Q: The binder covers a helical face and a neighboring loop on its target, a bacterial transcriptional repressor.

The target sequence is: MTKPAQTTLRLTPRRQIILEILRERGHLDAYGLLELARRKDPRISLATVYRALAYFRERNLIQGRSFGEGRSHFEVHDAGTGAHAHFVCTRCGKVREVKGKFIRDMEALAQRERFRVTGAHLDLFGLCGDCAAR

The starting minibinder is: GPPIINIFIEQDDEGMLVIIKASSKEIQSKLYDFFTEVAKENPDYKVVGLDGGGNLTLLTSPKVTKEEFLAKVDEFEKLVQ

Computed backbone of the complex, before any changes:
Amino acid sequence: MTKPAQTTLRLTPRRQIILEILRERGHLDAYGLLELARRKDPRISLATVYRALAYFRERNLIQGRSFGEGRSHFEVHDAGTGAHAHFVCTRCGKVREVKGKFIRDMEALAQRERFRVTGAHLDLFGLCGDCAAR
Amino acid sequence: GPPIINIFIEQDDEGMLVIIKASSKEIQSKLYDFFTEVAKENPDYKVVGLDGGGNLTLLTSPKVTKEEFLAKVDEFEKLVQ
């Protein structure tokens, strides 16, 4: 049936590369995004990455979020998804989105307390496997 | 004395990417406000964002020369001295 969403996009080949990388559900800063994008098109510049990010943000396709004092990470908007947790490495700044039973347990607790959850952010700070092994 | 901001510029035929890091959170807040106001009045400037590390990211159109941008930086620095 009719879709009310923002439906008109002008995706240059480089914008499409950047959007596809973001759709793989990675939490990436601009430099991580640049590294992955250059594997598909070595001529992509940091400026091109930021222009694509600005283009997508203006159209509400992505959002940016800072974790602690680190650089912003970008992800595709996931309007149908419930609460998520993030693992944040305090040494390298890597961010990984995780899902699990503990989030469902927290929502069930909220329901028992007669609290309707409309959003949640859970950040867990520690060391990723690579940083912990060093 | 030490600079109150550090600036990275990458320029091409579509304009400039500018990343500015302020020396303090006070300067950072004023920097963000200043360039947000510039972007409101001039569509050739766009504020991309301010991250948790204090890096303000801007994009300009090609109509903004490096000289014009640096003149805006000088204006900001005079305001916060």

How do they meet?

A: Binder strands lie across the target helix bearing Leu46, Ala47, Tyr50 and Arg51, while a binder loop meets the target's Ser66 to Ser72. All structures and binding effects here are computed predictions, not measurements. Substituted residues are always the binder's, and the partners they touch are the target's. Each mutant is compared with the parent sequence, the best design so far.

Q: Glu10 hydrogen-bonds to Ala47's backbone, Val48 contacts Tyr50 and Arg57, and Gly53 pairs with the backbone of Glu69 and Gly70. What about arginine in place of Glu10, alanine in place of Val48 and serine in place of Gly53?

A: That is expected to hurt badly. The binder finds no reliable placement, so the responsible substitution is unclear.

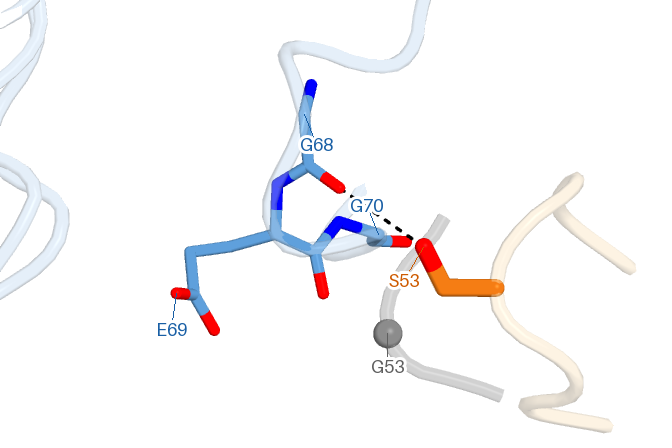
Serine in place of Gly53 near target Glu69 and Gly70, with old side chains gray, new ones orange and target residues blue. These views use one predicted model apiece and draw its polar contacts as dashes; the discussion ignores those that don't recur across predictions.

Q: And arginine in place of Lys46, histidine in place of Asp51 and leucine in place of Gly52? The originals meet Glu58, Arg71 and Ser72, and Ser66 and Gly70, respectively.

A: The mutant underperforms in silico. Arg46 lacks the Glu58 salt bridge, His51 rests against Ser66, and Leu52 loses glycine's backbone hydrogen bonds. The loop may need glycine's flexibility.

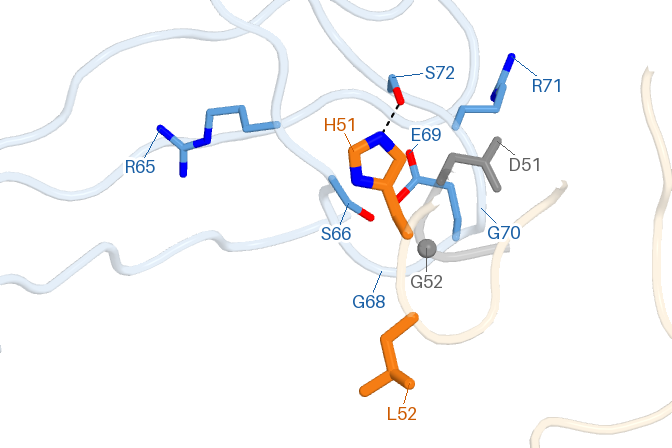
Histidine in place of Asp51 and leucine in place of Gly52, near target Ser66, Arg71 and Ser72.

Q: Ile19 grazes Tyr31, Leu46 and Tyr50, Gly49 grazes Arg57, and Leu59 lies against Tyr50 and Arg51. What about leucine in place of Ile19, glutamine in place of Gly49 and phenylalanine in place of Leu59?

A: The modelled interaction gets stronger, and this becomes the parent sequence. The binder shifts: Leu19 settles against Tyr50 and Phe59 additionally reaches Ala54, while Gln49 only brushes Arg57. Fuller hydrophobic coverage of the helix is a plausible reason.

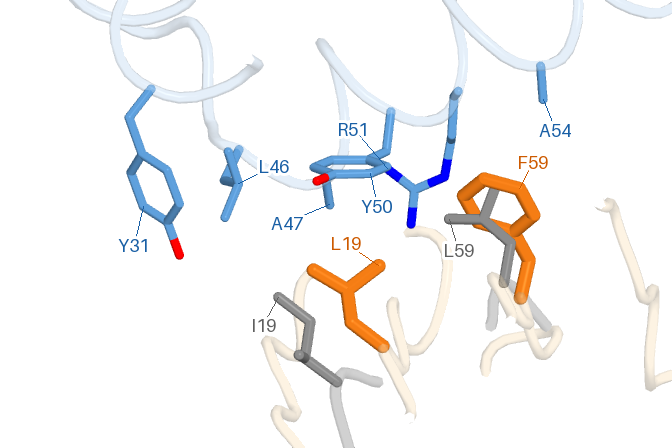
Phenylalanine in place of Leu59 and leucine in place of Ile19, near target Tyr50, Arg51 and Ala54.

Q: Gly53 now just brushes Ser66, and Gly54 has no steady partner. What about proline in place of Gly53 and leucine in place of Gly54?

A: This mutant is superior by the score and is carried forward. Both new side chains lie against Glu69, and the binder's Asp51 gains hydrogen bonds to Tyr50 and Ser72's backbone. Proline may stiffen the loop in a useful shape.

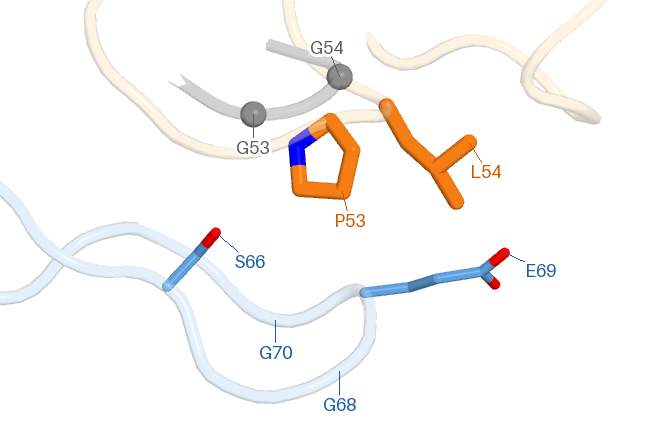
Proline in place of Gly53 and leucine in place of Gly54, near target Glu69.

Q: Consider phenylalanine in place of Met16, tryptophan in place of Leu17 and methionine in place of Leu50. Met16 skims Arg51, Leu17 covers Leu46, Ala47 and Tyr50, and Leu50 nestles among Tyr50, Leu53, Ala54, Arg57 and Phe74.

A: It is far less likely to bind, by the model. No dependable complex emerges. Tryptophan may fit poorly where leucine sat, though it is not tested alone.

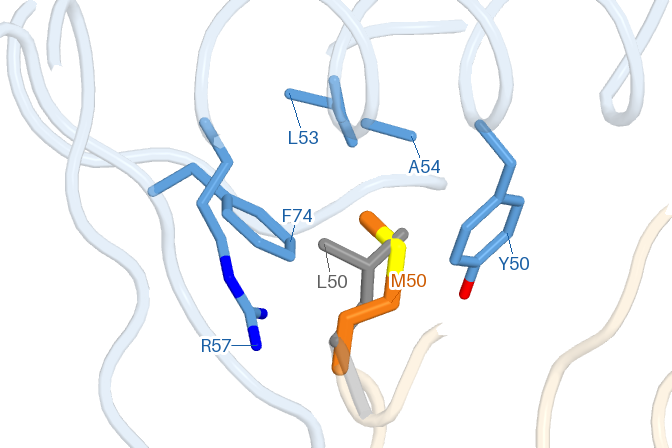
Methionine in place of Leu50, among target Tyr50, Leu53 and Phe74.

Q: What about leucine in place of Phe8, alanine in place of Leu17 and glutamate in place of Lys25? Phe8 and Leu17 both touch Leu46, and Lys25 touches Glu69.

A: The modelled interaction gets much weaker. Leu8 merely grazes Tyr31, Ala17 keeps only Ala47, and Glu25 has no lasting contact. The binder's Glu10 also loses its hydrogen bonds. Smaller side chains probably leave Leu46 uncovered.

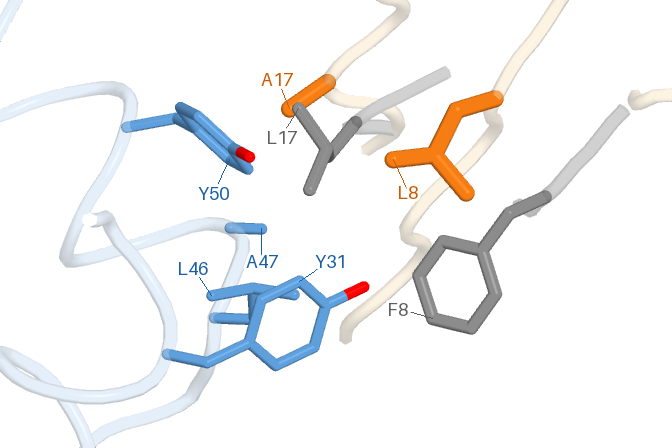
Alanine in place of Leu17 and leucine in place of Phe8, near target Leu46 and Ala47.

Q: Lys46 pairs with Glu58, Asn55 skims Arg71, and Phe59 spans Tyr50, Arg51 and Ala54. What about arginine in place of Lys46, histidine in place of Asn55 and tyrosine in place of Phe59?

A: That is markedly inferior by the score. His55 leans on Arg71 and Tyr59 hydrogen-bonds to Tyr50's backbone, but the salt bridge and Ala54 contact disappear. The new contacts apparently cannot compensate.

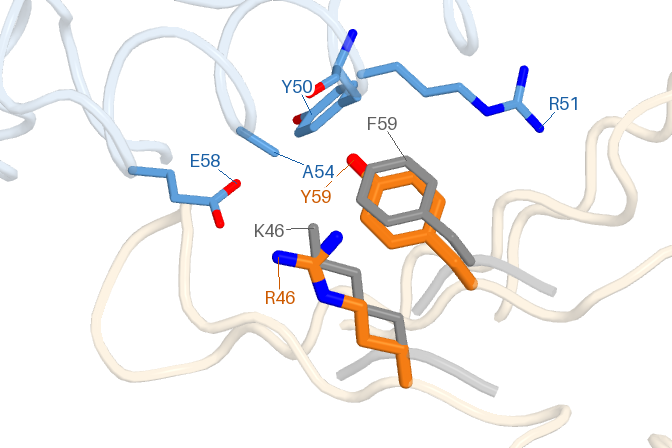
Tyrosine in place of Phe59 and arginine in place of Lys46, near target Tyr50, Ala54 and Glu58.

Q: And arginine in place of Leu54, which touches Glu69, with isoleucine in place of the helix-covering Phe59?

A: The pair is expected to hurt. Arg54 forms a salt bridge with Glu69, but Ile59 retains only Arg51. A charge pair may not repay the lost ring packing.

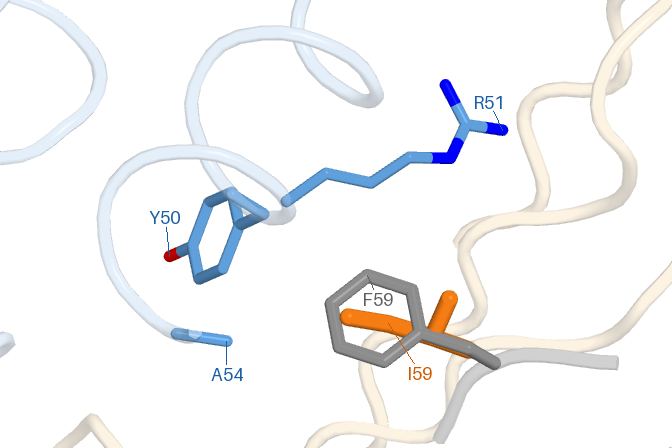
Isoleucine in place of Phe59, near target Tyr50, Arg51 and Ala54.

Q: Glu14 touches Arg51, Gly15 grazes it, and Gly52's backbone bonds to Ser72. What about glutamine in place of Glu14, arginine in place of Gly15 and isoleucine in place of Gly52?

A: The mutant underperforms severely in silico, with no trustworthy docking arrangement. Positive charge near Arg51 or a branched residue in the loop could be responsible.

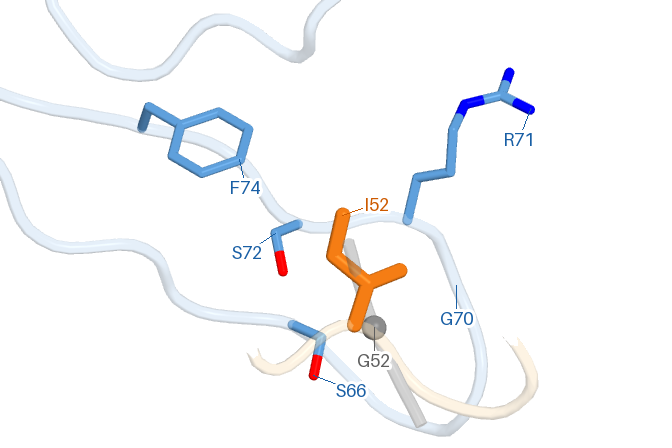
Isoleucine in place of Gly52, overlaid on the parent sequence's pose near target Ser66 and Ser72.

Q: Take lysine in place of Phe8, phenylalanine in place of Met16 and leucine in place of Phe59. The originals cover Leu46, skim Arg51, and span Tyr50 to Ala54, respectively.

A: It is less likely to bind, by the model. Lys8 hydrogen-bonds to Tyr31 instead, Phe16 still only skims Arg51, and Leu59 keeps just Arg51. Reduced hydrophobic coverage is the likely cost.

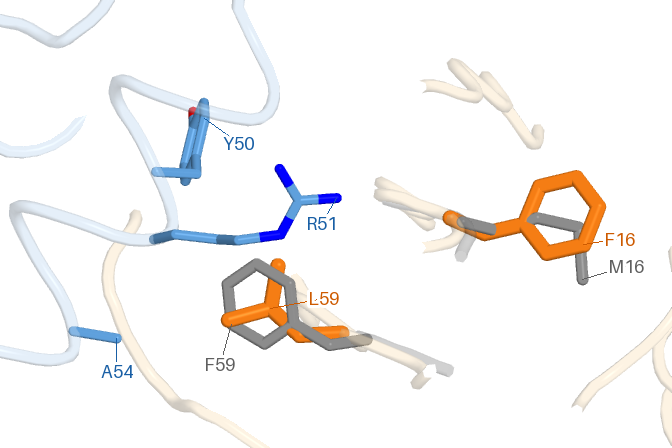
Leucine in place of Phe59 and phenylalanine in place of Met16, near target Tyr50, Arg51 and Ala54.

Q: Leu17, Leu19 and Phe59 all touch Tyr50. What about histidine in place of Leu17, phenylalanine in place of Leu19 and leucine in place of Phe59?

A: Together they are expected to hurt greatly. The binder's position becomes uncertain, perhaps because so much of the surface facing Tyr50 is reshaped.

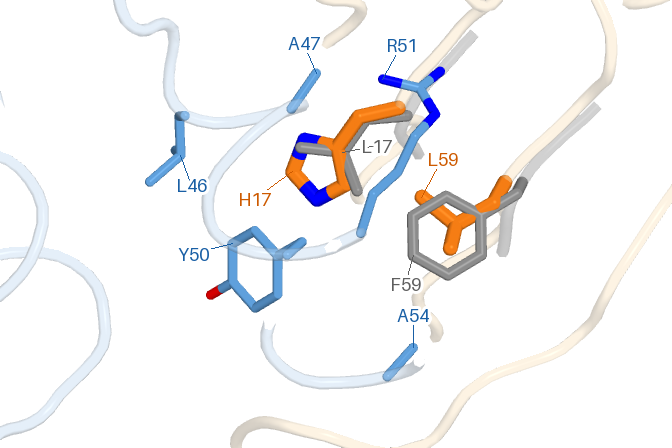
Histidine in place of Leu17 and leucine in place of Phe59, near target Leu46, Tyr50 and Ala54.

Q: And aspartate in place of Gln49, leucine in place of Phe59 and glutamate in place of Pro62? Gln49's backbone bonds to Arg57, Phe59 covers the helix, and Pro62 has no steady partner.

A: The modelled interaction gets weaker. Asp49 only brushes Arg57 despite its opposite charge, Glu62 engages nothing, and Leu59 misses Tyr50 and Ala54. Either the lost bond or the lost packing could matter.

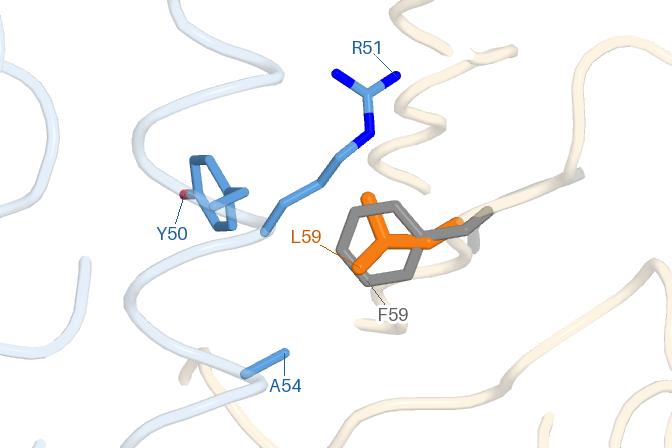
Leucine in place of Phe59, near target Tyr50, Arg51 and Ala54.

Q: The binder's Ile5, Leu58 and Phe69 make no sustained target contact. What about leucine in place of Ile5, isoleucine in place of Leu58 and leucine in place of Phe69?

A: This outperforms the parent sequence in silico and replaces it. The new residues also stay off the target, though the binder's Asp51 gains a salt bridge with Arg71. Internal repacking might contribute, but their contacts do not explain the result.

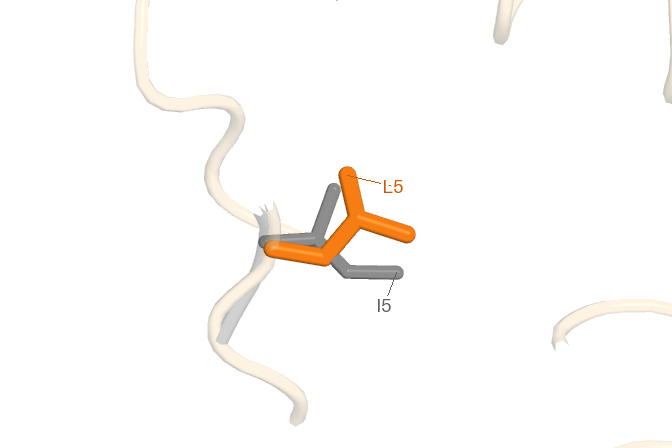
Leucine in place of Ile5, with no target residue close enough to draw.

Q: Leu19 meets Tyr50, Lys46 pairs with Glu58, and Pro53 meets Glu69. What about isoleucine in place of Leu19, arginine in place of Lys46 and glycine in place of Pro53?

A: The mutant is far inferior by the score. Ile19 and Arg46 keep those partners, but Gly53 loses Glu69, the binder shifts, and its Asp51 leaves Tyr50. A looser loop may be the cause.

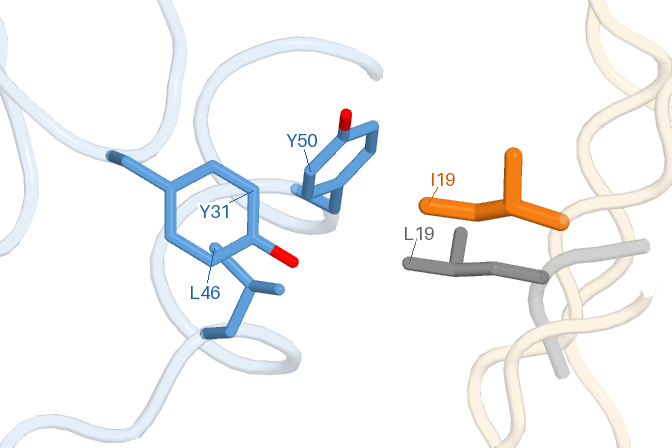
Isoleucine in place of Leu19, near target Tyr31, Leu46 and Tyr50.

Q: What about alanine in place of Leu17, methionine in place of Leu50 and arginine in place of Pro53? These sit against Leu46 to Tyr50, between the helix and Phe74, and against Glu69, respectively.

A: The modelled interaction gets far weaker. Met50 keeps most of leucine's neighbors, but Ala17 misses Leu46 and Arg53 only grazes Ser66. The binder moves and its Glu10 loses its hydrogen bonds, suggesting that Leu17 helps seat that region.

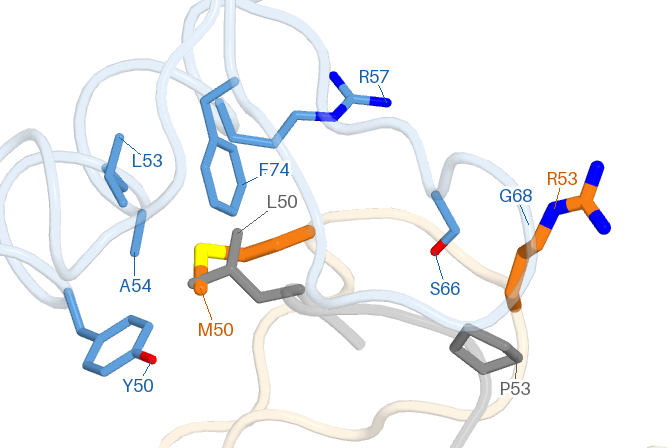
Methionine in place of Leu50 and arginine in place of Pro53, near target Tyr50, Ser66 and Phe74.

Q: Asp51 bonds to Tyr50, Arg71 and Ser72, Leu17 covers Leu46 to Tyr50, and Pro53 meets Glu69. What about tyrosine in place of Leu17, leucine in place of Asp51 and valine in place of Pro53?

A: It is much less likely to bind, by the model. Tyr17 misses Leu46, Leu51 touches only Phe74, and Val53 has no steady partner. Leucine's side chain cannot reproduce aspartate's polar bonds, which probably contributes.

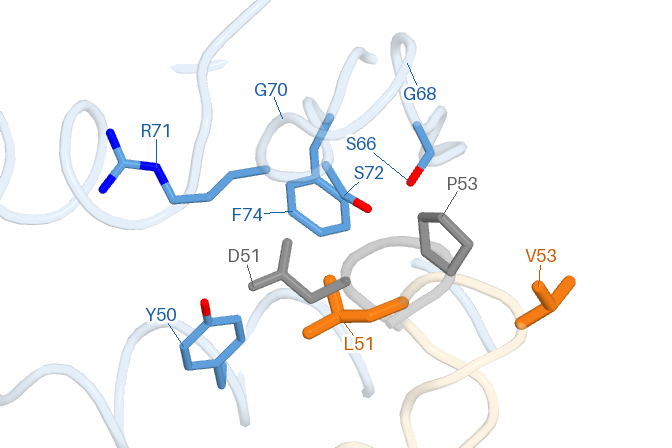
Leucine in place of Asp51 and valine in place of Pro53, near target Tyr50, Arg71 and Ser72.

Q: And aspartate in place of Glu14, methionine in place of Gln49 and lysine in place of Gly52? The originals contact Arg51, Arg57 and Ser72, respectively.

A: A large loss is expected. Asp14 scarcely reaches Arg51, while Met49 and Lys52 keep their backbone bonds, with Lys52 adding Ser66. However, the binder's Asp51 loses Arg71 and Ser72, so a side chain at 52 may disturb its neighbor.

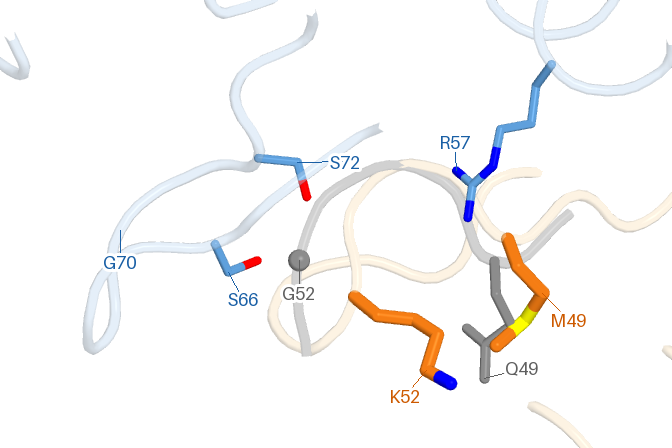
Lysine in place of Gly52 and methionine in place of Gln49, near target Arg57, Ser66 and Ser72.

Q: What about glycine in place of Pro53, which touches Glu69, and leucine in place of Phe59, which spans Tyr50, Arg51 and Ala54?

A: The mutant underperforms in silico. Gly53 and the binder's Leu54 both lose Glu69, and Leu59 keeps only Arg51. Packing thins at both sites, so either could be responsible.

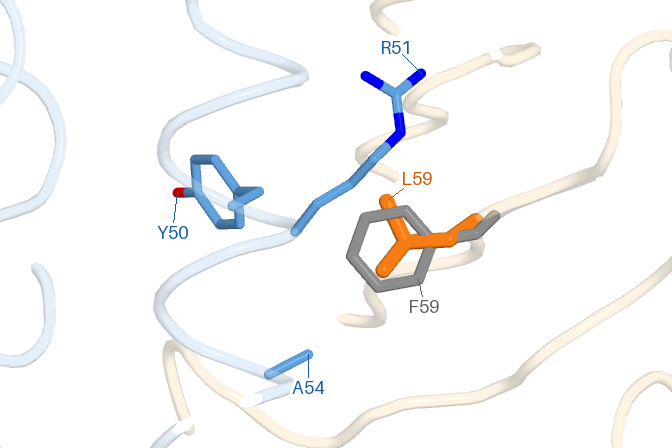
Leucine in place of Phe59, near target Tyr50, Arg51 and Ala54.

Q: Which design comes out best?

A: The one carrying Leu5, Leu19, Gln49, Pro53, Leu54, Ile58, Phe59 and Leu69. It is far superior to the start by the score, with a confidently predicted interface.

Its sequence is: GPPILNIFIEQDDEGMLVLIKASSKEIQSKLYDFFTEVAKENPDYKVVQLDGPLNLTIFTSPKVTKEELLAKVDEFEKLVQ

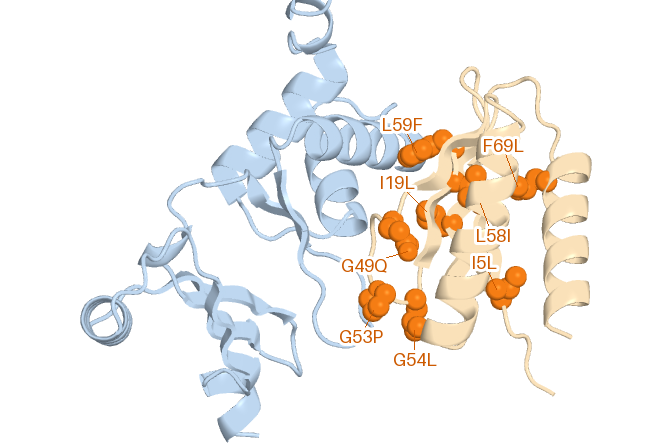
The final complex, with the target pale blue, the binder pale orange and side chains differing from the start as orange spheres.

Q: What does this target want from a binder?

A: The predictions favor hydrophobic coverage of its helix: the binder's Phe8 and Leu17 over Leu46, Leu19 against Tyr50, Leu50 reaching toward Phe74, and Phe59 spanning Tyr50 to Ala54. Around this, they favor Glu10 bonding to the helix backbone, acidic Asp12 and Glu14 near Arg51, and Lys46 opposite Glu58. In the binder's loop, they favor Asp51 linking Tyr50, Arg71 and Ser72, glycine at 52, and Pro53 and Leu54 against Glu69.

They disfavor small or aromatic residues at binder position 17, arginine at 46, bulky side chains at 52, and giving up Phe8, Asp51, Pro53 or Phe59. Because substitutions always come in groups, each individual preference remains an inference.